The target is a pentatricopeptide repeat-containing protein from Rubus argutus, possibly a single domain of it.

Target sequence: MKDLDCKANTVTYNVLMQMFAESKSTDMVLKLKKEMDENEVEPNGNTYKVLISMYCAMGHWNNAYKFCREMIEEKCLKPSMPVYEMVLKQLRKAGQLRKHEELVETMVDRGFATRPLAV

Starting nanobody, numbered sequentially along the chain rather than by an antibody scheme: EVQLVESGGGLVQPGGSLRLSCAASGVTFGIIASGWFRQAPGKGREFVATHGTVRGVARTNYADSVKGRFTISRDNAGNSVYLQMNSLRAEDTAVYYCLFVELNPDDPDGYDIYWGQGTQVTVSS

Co-folded model of the target and the binder:
Amino acid sequence: MKDLDCKANTVTYNVLMQMFAESKSTDMVLKLKKEMDENEVEPNGNTYKVLISMYCAMGHWNNAYKFCREMIEEKCLKPSMPVYEMVLKQLRKAGQLRKHEELVETMVDRGFATRPLAV
Amino acid sequence: EVQLVESGGGLVQPGGSLRLSCAASGVTFGIIASGWFRQAPGKGREFVATHGTVRGVARTNYADSVKGRFTISRDNAGNSVYLQMNSLRAEDTAVYYCLFVELNPDDPDGYDIYWGQGTQVTVSS
């Protein structure tokens, strides 16, 4: 039952983080993410969806980009297409064309996405 | 289907105490977390308190506005959650919603959240 317990721990953190994110308590979301990491509770795609969605809703493109990169590069997790597109949208709105291209390159190189049309 | 029954709300004077209760029925896959949110008139729904178990250890979290005054607890089976509210203030006036989180049996990484219908707490001098 250790595998089920490990998944339950991740889901517990995800739901708590989601509740704080919905109440706009960003500090508590980050505190829970830090506690999750310190307790070696493995984040999953839903963990990053909560973080990235929260920052995208706030217009905080830099933090959304940072967690998207962490998801891909440090945790080796594939962002869902809605999450990926959400971050790209924030980068375009912020005029962050270099970081936009870097994320597209990373996703294409990893085989997670196809390159969008240049138009 | 999970159904929630809330109780314990009412009218109380400032400085008073109330104990909210929320019982879940129809739980099949197990409750992994529970909590309380509240909504004051003209405001959005605000986090109050949560209880969950991580690595076999109970984890509680509180909004800064209620720390030291409110205590969340669960019964041994985990199908009831309680909120002990002490030193109540006018600012605590709100509809209080309990919630329960159950693991989704069809998605091992997913969950379902069930909300109560709300119970009114009114603190007036």

Every structure and every effect on binding described here comes from computation, and none has been measured.

## Variant 1: Y111F

If Y111F is made, the binder is predicted to bind the target less well. The change removes the hydroxyl from Tyr111 in the binder's CDR3 and keeps the aromatic ring. Neither sequence has a reliable placement on the target, so there are no contacts to explain the difference. The starting design remains the parent sequence, meaning the best so far and the one on which the next variant is built.

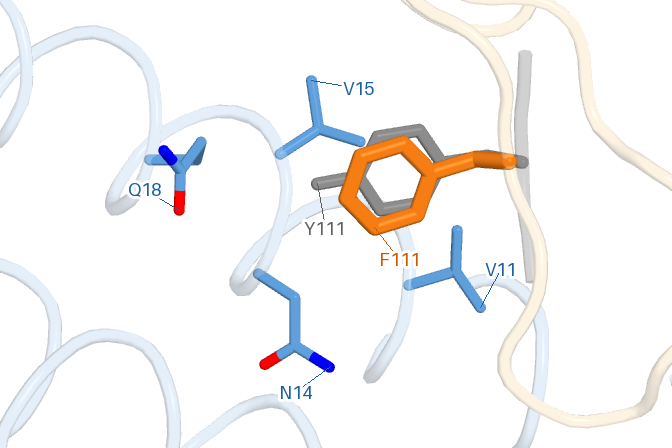
Y111F near target Val11, Asn14, Val15 and Gln18, with the old side chain in gray, the new one in orange and target residues in blue. Throughout, dashed lines are the polar contacts of just the one model drawn; the text counts only contacts that most of the models share.

## Variant 2: V54I and L103N

Applied to the parent sequence, V54I and L103N together disfavor predicted binding. The first lengthens a branched hydrophobic side chain in CDR2, and the second puts a polar amide in place of a leucine in CDR3. The binder's position is again uncertain, and the loss cannot be assigned to either change. Both are dropped.

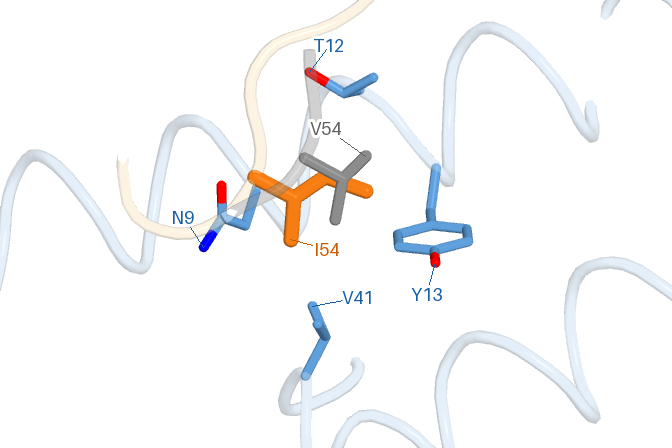
V54I with target Asn9, Thr12, Tyr13 and Val41.

## Variant 3: V54I and G110Y

With V54I and G110Y in place, predicted binding falls. Tyrosine at CDR3 position 110 adds a large ring and removes the backbone freedom of glycine. There is still no dependable complex to interpret. V54I has now appeared in two losing variants, but always with a partner, so its own effect is unknown. The parent sequence stands.

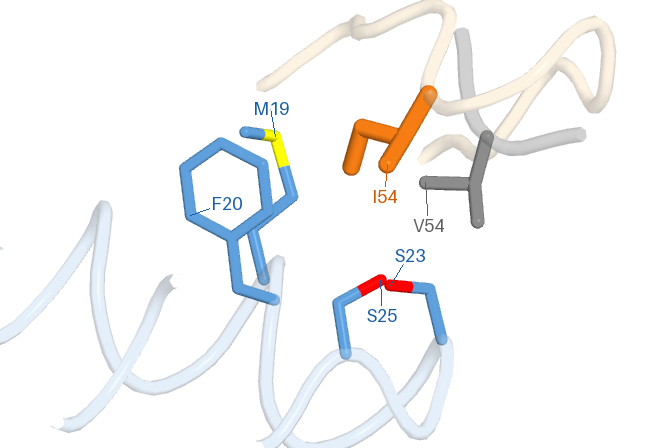
V54I, with the old binder laid onto the new pose, near target Met19, Phe20, Ser23 and Ser25.

## Variant 4: I32V, G52A and P108A

If I32V, G52A and P108A are made, the binder is expected to bind the target better. A defined binding arrangement now emerges. Val32 in CDR1 lightly brushes target Ala8 and Thr12, Ala52 in CDR2 just reaches target Thr12 and Leu16, and the backbone of Ala108 in CDR3 forms a hydrogen bond with target Asn46.

These contacts are modest, so the gain may come partly from loop shape. Alanine restricts a backbone more than glycine does and less than proline does. The variant does not separate the three changes, and all enter the new parent sequence.

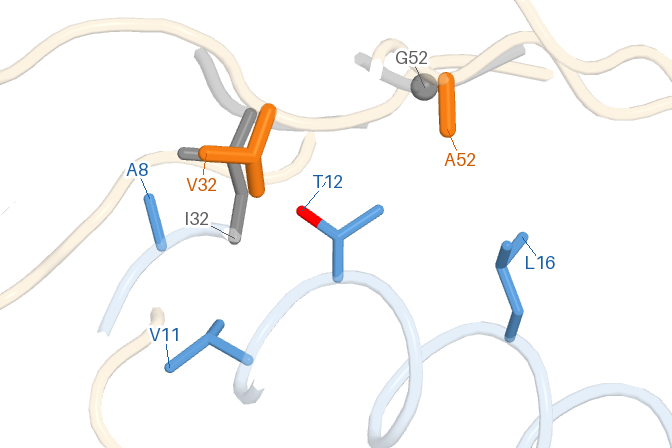
I32V and G52A with target Ala8, Val11, Thr12 and Leu16.

## Variant 5: T50I and L103M

Applied to the parent sequence, T50I and L103M strongly disfavor binding in the prediction. In the parent, Thr50 of CDR2 rests against target Leu16, and Leu103 of CDR3 lies against target Ala8 and Val11. After the changes, the binder has no reliable placement.

Both new residues are hydrophobic, which might seem to suit these nonpolar partners. However, isoleucine is larger than threonine and lacks its hydroxyl, while methionine is longer and more flexible than leucine. A poorer fit at either site could be responsible, and neither change is kept.

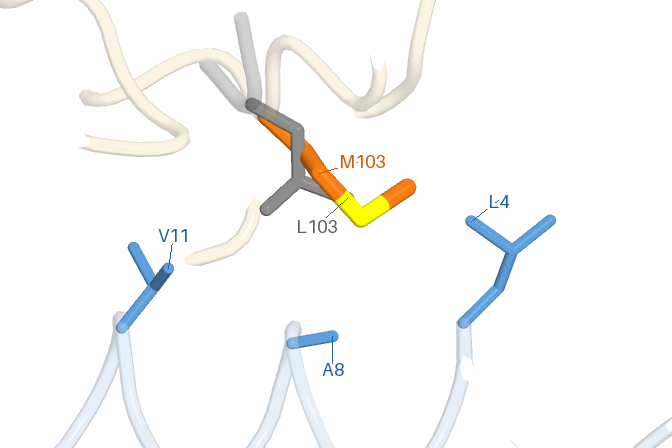
L103M with target Leu4, Ala8 and Val11.

## Variant 6: A108P

With A108P in place, predicted binding stays about level. This restores the original proline in CDR3, and the backbone hydrogen bond to target Asn46 survives. Proline has no amide hydrogen to donate, so its bond presumably uses the carbonyl oxygen, which alanine offers too.

The result suggests that the gain in variant 4 owes little to P108A and more to the changes at 32 or 52. The parent sequence keeps Ala108.

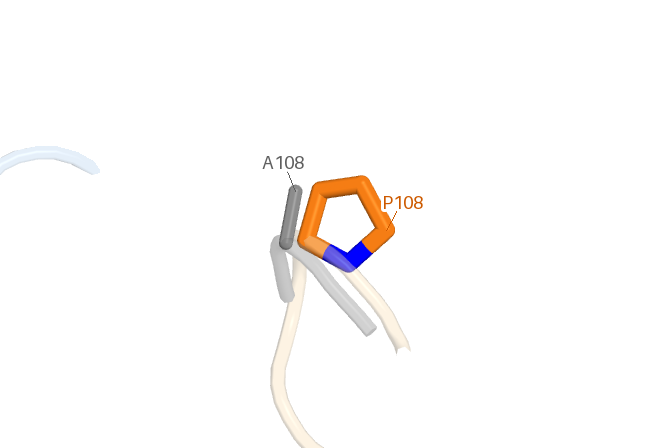
A108P, with no target residue close enough to be drawn.

## Variant 7: V54T and L103P

If V54T and L103P are made, the binder is predicted to bind much more weakly. The parent's Val54 nestles against target Asn9, Thr12 and Tyr13, and its Leu103 covers target Ala8 and Val11. The variant loses this defined arrangement.

Threonine has nearly the shape of valine but brings a hydroxyl into a packed site. Proline shortens the reach of position 103 and constrains the CDR3 backbone. Every variant replacing Leu103 has fared worse, which suggests that the leucine matters, although each also carries a second change. The parent sequence is retained.

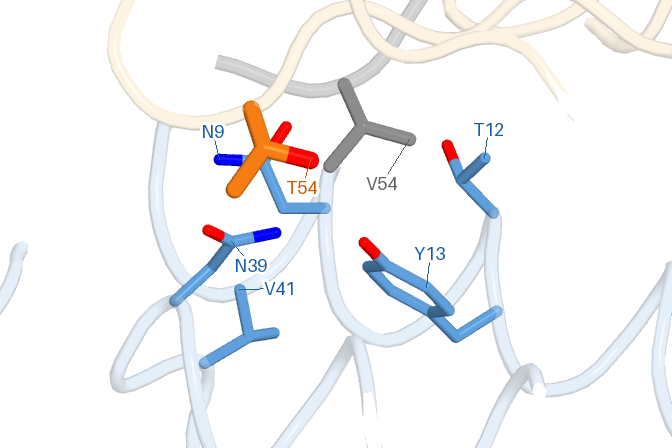
V54T with target Asn9, Thr12, Tyr13, Asn39 and Val41.

## Variant 8: L99V and I113L

Applied to the parent sequence, L99V and I113L are roughly neutral for predicted binding. Both lie in CDR3. Leu99 sits against target Met19, whereas the shorter valine makes no consistent contact. At 113, leucine takes over the packing of isoleucine against target Val15.

The contact from position 99 therefore seems dispensable, at least in this pairing, and an aliphatic side chain of equal size appears to serve at 113. The parent sequence is unchanged.

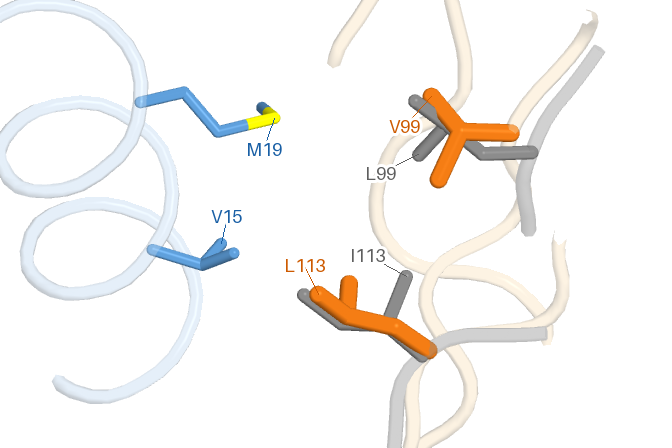
I113L and L99V with target Val15 and Met19.

## Variant 9: L99E and G110R

With L99E and G110R in place, computed binding falls. Glu99 only grazes target Met19, where leucine packs against it. Arg110, for all its length, has the same marginal contact with target Val11 as glycine. Elsewhere, binder Arg55 gains packing against target Asn39, and binder Ala108 trades its hydrogen bond to target Asn46 for contact with target Lys7.

Since variant 8 tolerates losing the Met19 contact, the likelier cost is placing charge beside nonpolar residues or giving up the flexibility of Gly110. The two changes cannot be told apart here, and both are discarded.

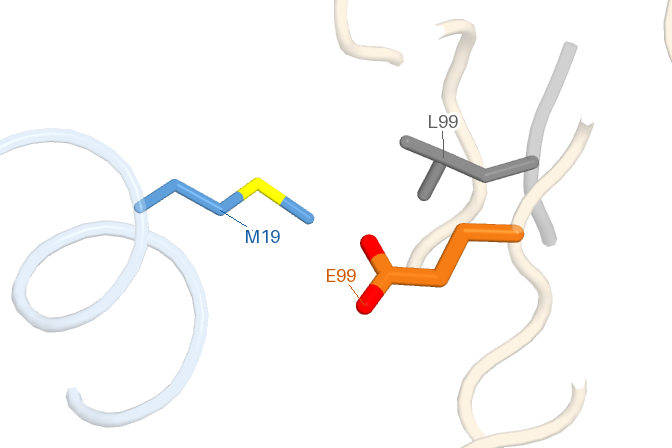
L99E with target Met19.

## Variant 10: A33W and Y111F

If A33W and Y111F are made, the binder is expected to bind far worse. In the parent, Ala33 of CDR1 has no stable contact with the target, while Tyr111 lies across target Val11 and Val15. The variant cannot be placed with confidence.

Tryptophan may crowd the binder's own loops, since a residue that makes no target contact does not necessarily have room to grow. The tyrosine hydroxyl may also matter, as Y111F alone is unfavorable in variant 1, though that parent has no defined complex. Neither change is carried forward.

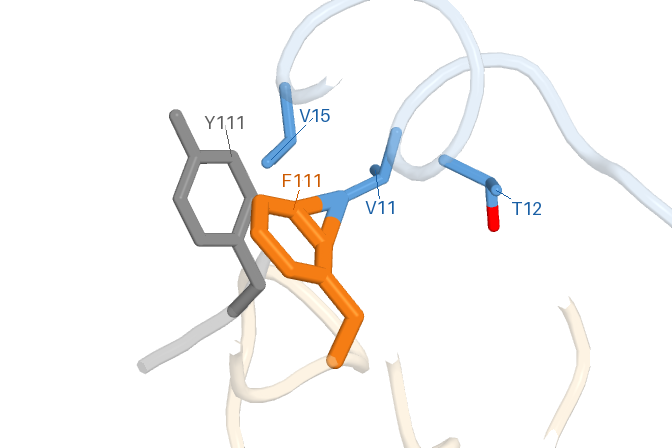
Y111F with target Val11, Thr12 and Val15.

## Variant 11: V32I and R55N

Applied to the parent sequence, V32I and R55N favor predicted binding. Restoring isoleucine at 32 turns glancing contact with target Ala8 and Thr12 into firm packing against target Val11 and Thr12. In CDR2, Asn55 keeps the backbone hydrogen bond that Arg55 makes to target Asn9 and adds a side-chain bond to the same residue. The arginine's bond to the backbone of target Asn39 is lost, as is the packing of binder Val54 against target Thr12.

The extra carbon of isoleucine plausibly fills space, and a short amide is a natural partner for another amide. Either or both may account for the gain, and both join the parent sequence.

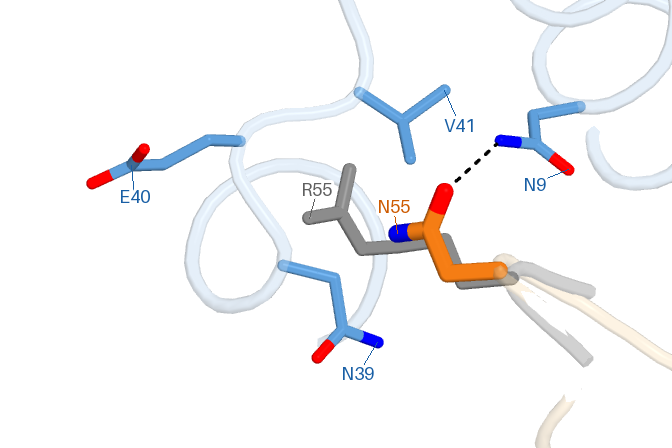
R55N with target Asn9, Asn39, Glu40 and Val41.

## Variant 12: G110M and I113F

With G110M and I113F in place, predicted binding falls sharply. In the parent, Gly110 makes only slight contact with target Val11, and Ile113 fits against target Val15 and Met19. The variant has no trustworthy position on the target.

Position 113 accepts leucine in variant 8, but a rigid aromatic ring may be too bulky. Tyrosine, arginine and methionine at 110 have all appeared in losing variants, consistent with a need for glycine, although none is tested alone. The parent sequence stays as it is.

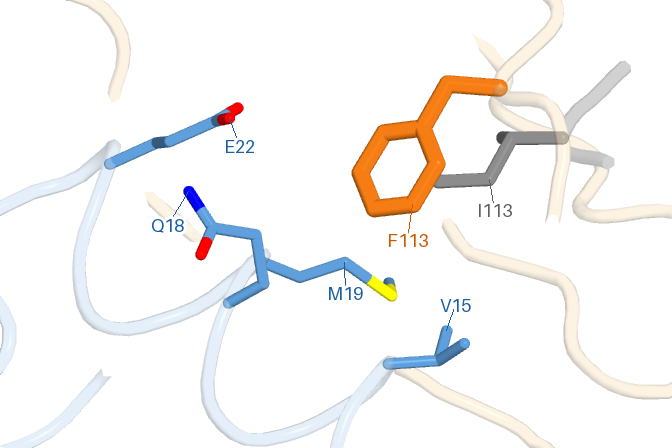
I113F with target Val15, Gln18, Met19 and Glu22.

## Variant 13: A52Y

If A52Y is made, the binder is predicted to bind the target better. Ala52 in CDR2 only just reaches target Thr12 and Leu16. Tyr52 packs against both, extends to target Glu35 and forms a hydrogen bond with it. The bond from the backbone of binder Ala108 to target Asn46 disappears, without cancelling the gain.

Because this is a single change, the improvement belongs to position 52. The site appears to offer unfilled space with a polar group at its far end, which suits a ring tipped with a hydroxyl. Tyr52 enters the parent sequence.

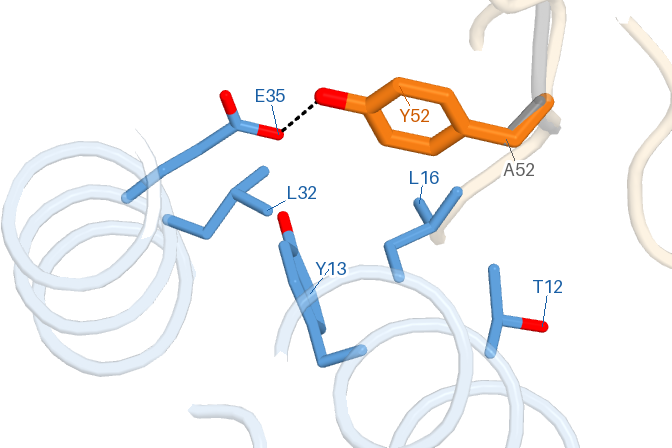
A52Y with target Thr12, Tyr13, Leu16, Leu32 and Glu35.

## Variant 14: R59I and I113V

Applied to the parent sequence, R59I and I113V leave predicted binding about the same. Arg59 in CDR2 forms a salt bridge with target Glu35 and a hydrogen bond with target Asn39, whereas isoleucine only leans against Glu35. The smaller Val113 retains just a light touch on target Val15, and binder Val54 loses its packing against target Asn9.

The contacts would suggest a loss, so they do not explain the outcome well. One possibility is that the salt bridge gives little net benefit, because charged groups must shed water to pair. The parent sequence keeps Arg59 and Ile113.

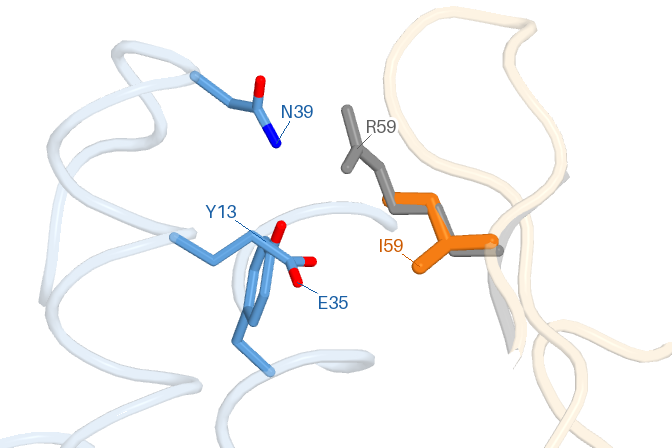
R59I with target Tyr13, Glu35 and Asn39.

## Variant 15: Y52M

With Y52M in place, predicted binding falls. Met52 still packs against target Thr12 and Leu16 and adds target Tyr13, but it loses both the packing and the hydrogen bond with target Glu35. Binder Asn55 also loses its backbone hydrogen bond to target Asn9.

Tyrosine now outperforms both alanine and methionine here. Hydrophobic bulk alone seems insufficient, and the rigid ring, the hydroxyl or both probably supply the advantage. Tyr52 is retained.

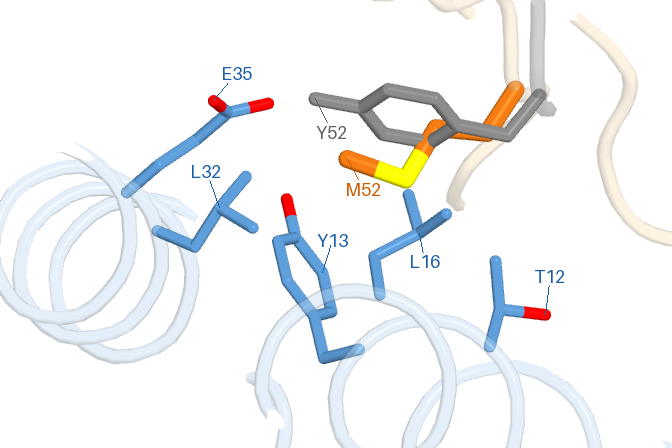
Y52M with target Thr12, Tyr13, Leu16, Leu32 and Glu35.

## What the target wants from a binder

The best design is variant 13, which differs from the start by G52Y, R55N and P108A. It is predicted to bind far better than the starting nanobody, and its modelled interface is moderately confident.

Final sequence: EVQLVESGGGLVQPGGSLRLSCAASGVTFGIIASGWFRQAPGKGREFVATHYTVNGVARTNYADSVKGRFTISRDNAGNSVYLQMNSLRAEDTAVYYCLFVELNPDDADGYDIYWGQGTQVTVSS

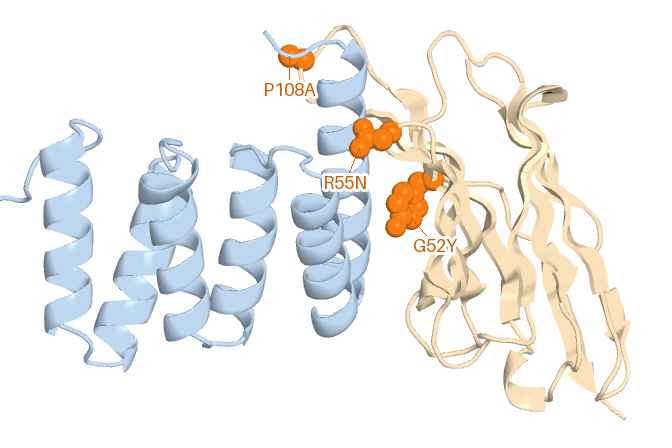
The whole final complex, with the target in pale blue, the binder in pale orange and the side chains that differ from the start as orange spheres.

The predictions favor close-fitting, mostly hydrophobic side chains over the helical surface formed by target Val11, Thr12, Val15, Leu16, Met19 and Phe20. Binder Ile32, Leu103 and Tyr111 cover target Val11, and binder Val101, Tyr111 and Ile113 cover target Val15. Binder Thr50 meets target Leu16, and binder Leu99 meets target Met19. The framework also takes part, with Phe37 against target Met19, Phe47 against target Phe20, and Asn61 contacting target Met28 and hydrogen bonding to target Lys31, though none of these is varied.

Beside that surface, the predictions favor matched polar groups from CDR2. The clearest preference is tyrosine at 52, which packs against target Thr12 and Leu16 while bonding to target Glu35. Binder Val54 rests on target Asn9 and Tyr13. Asparagine at 55, favored together with Ile32, bonds to target Asn9 and, in the final complex, to the backbone of target Asn39. The salt bridge from binder Arg59 appears less essential, position 108 accepts alanine or proline, and 99 and 113 tolerate similar aliphatic residues in the pairings tried.

The predictions disfavor alanine or methionine at 52 relative to tyrosine, and phenylalanine at 111. They also argue against replacing Leu103 or Gly110, placing a charge at 99, or putting large rings at 33 or 113, although these last cautions rest on combined changes.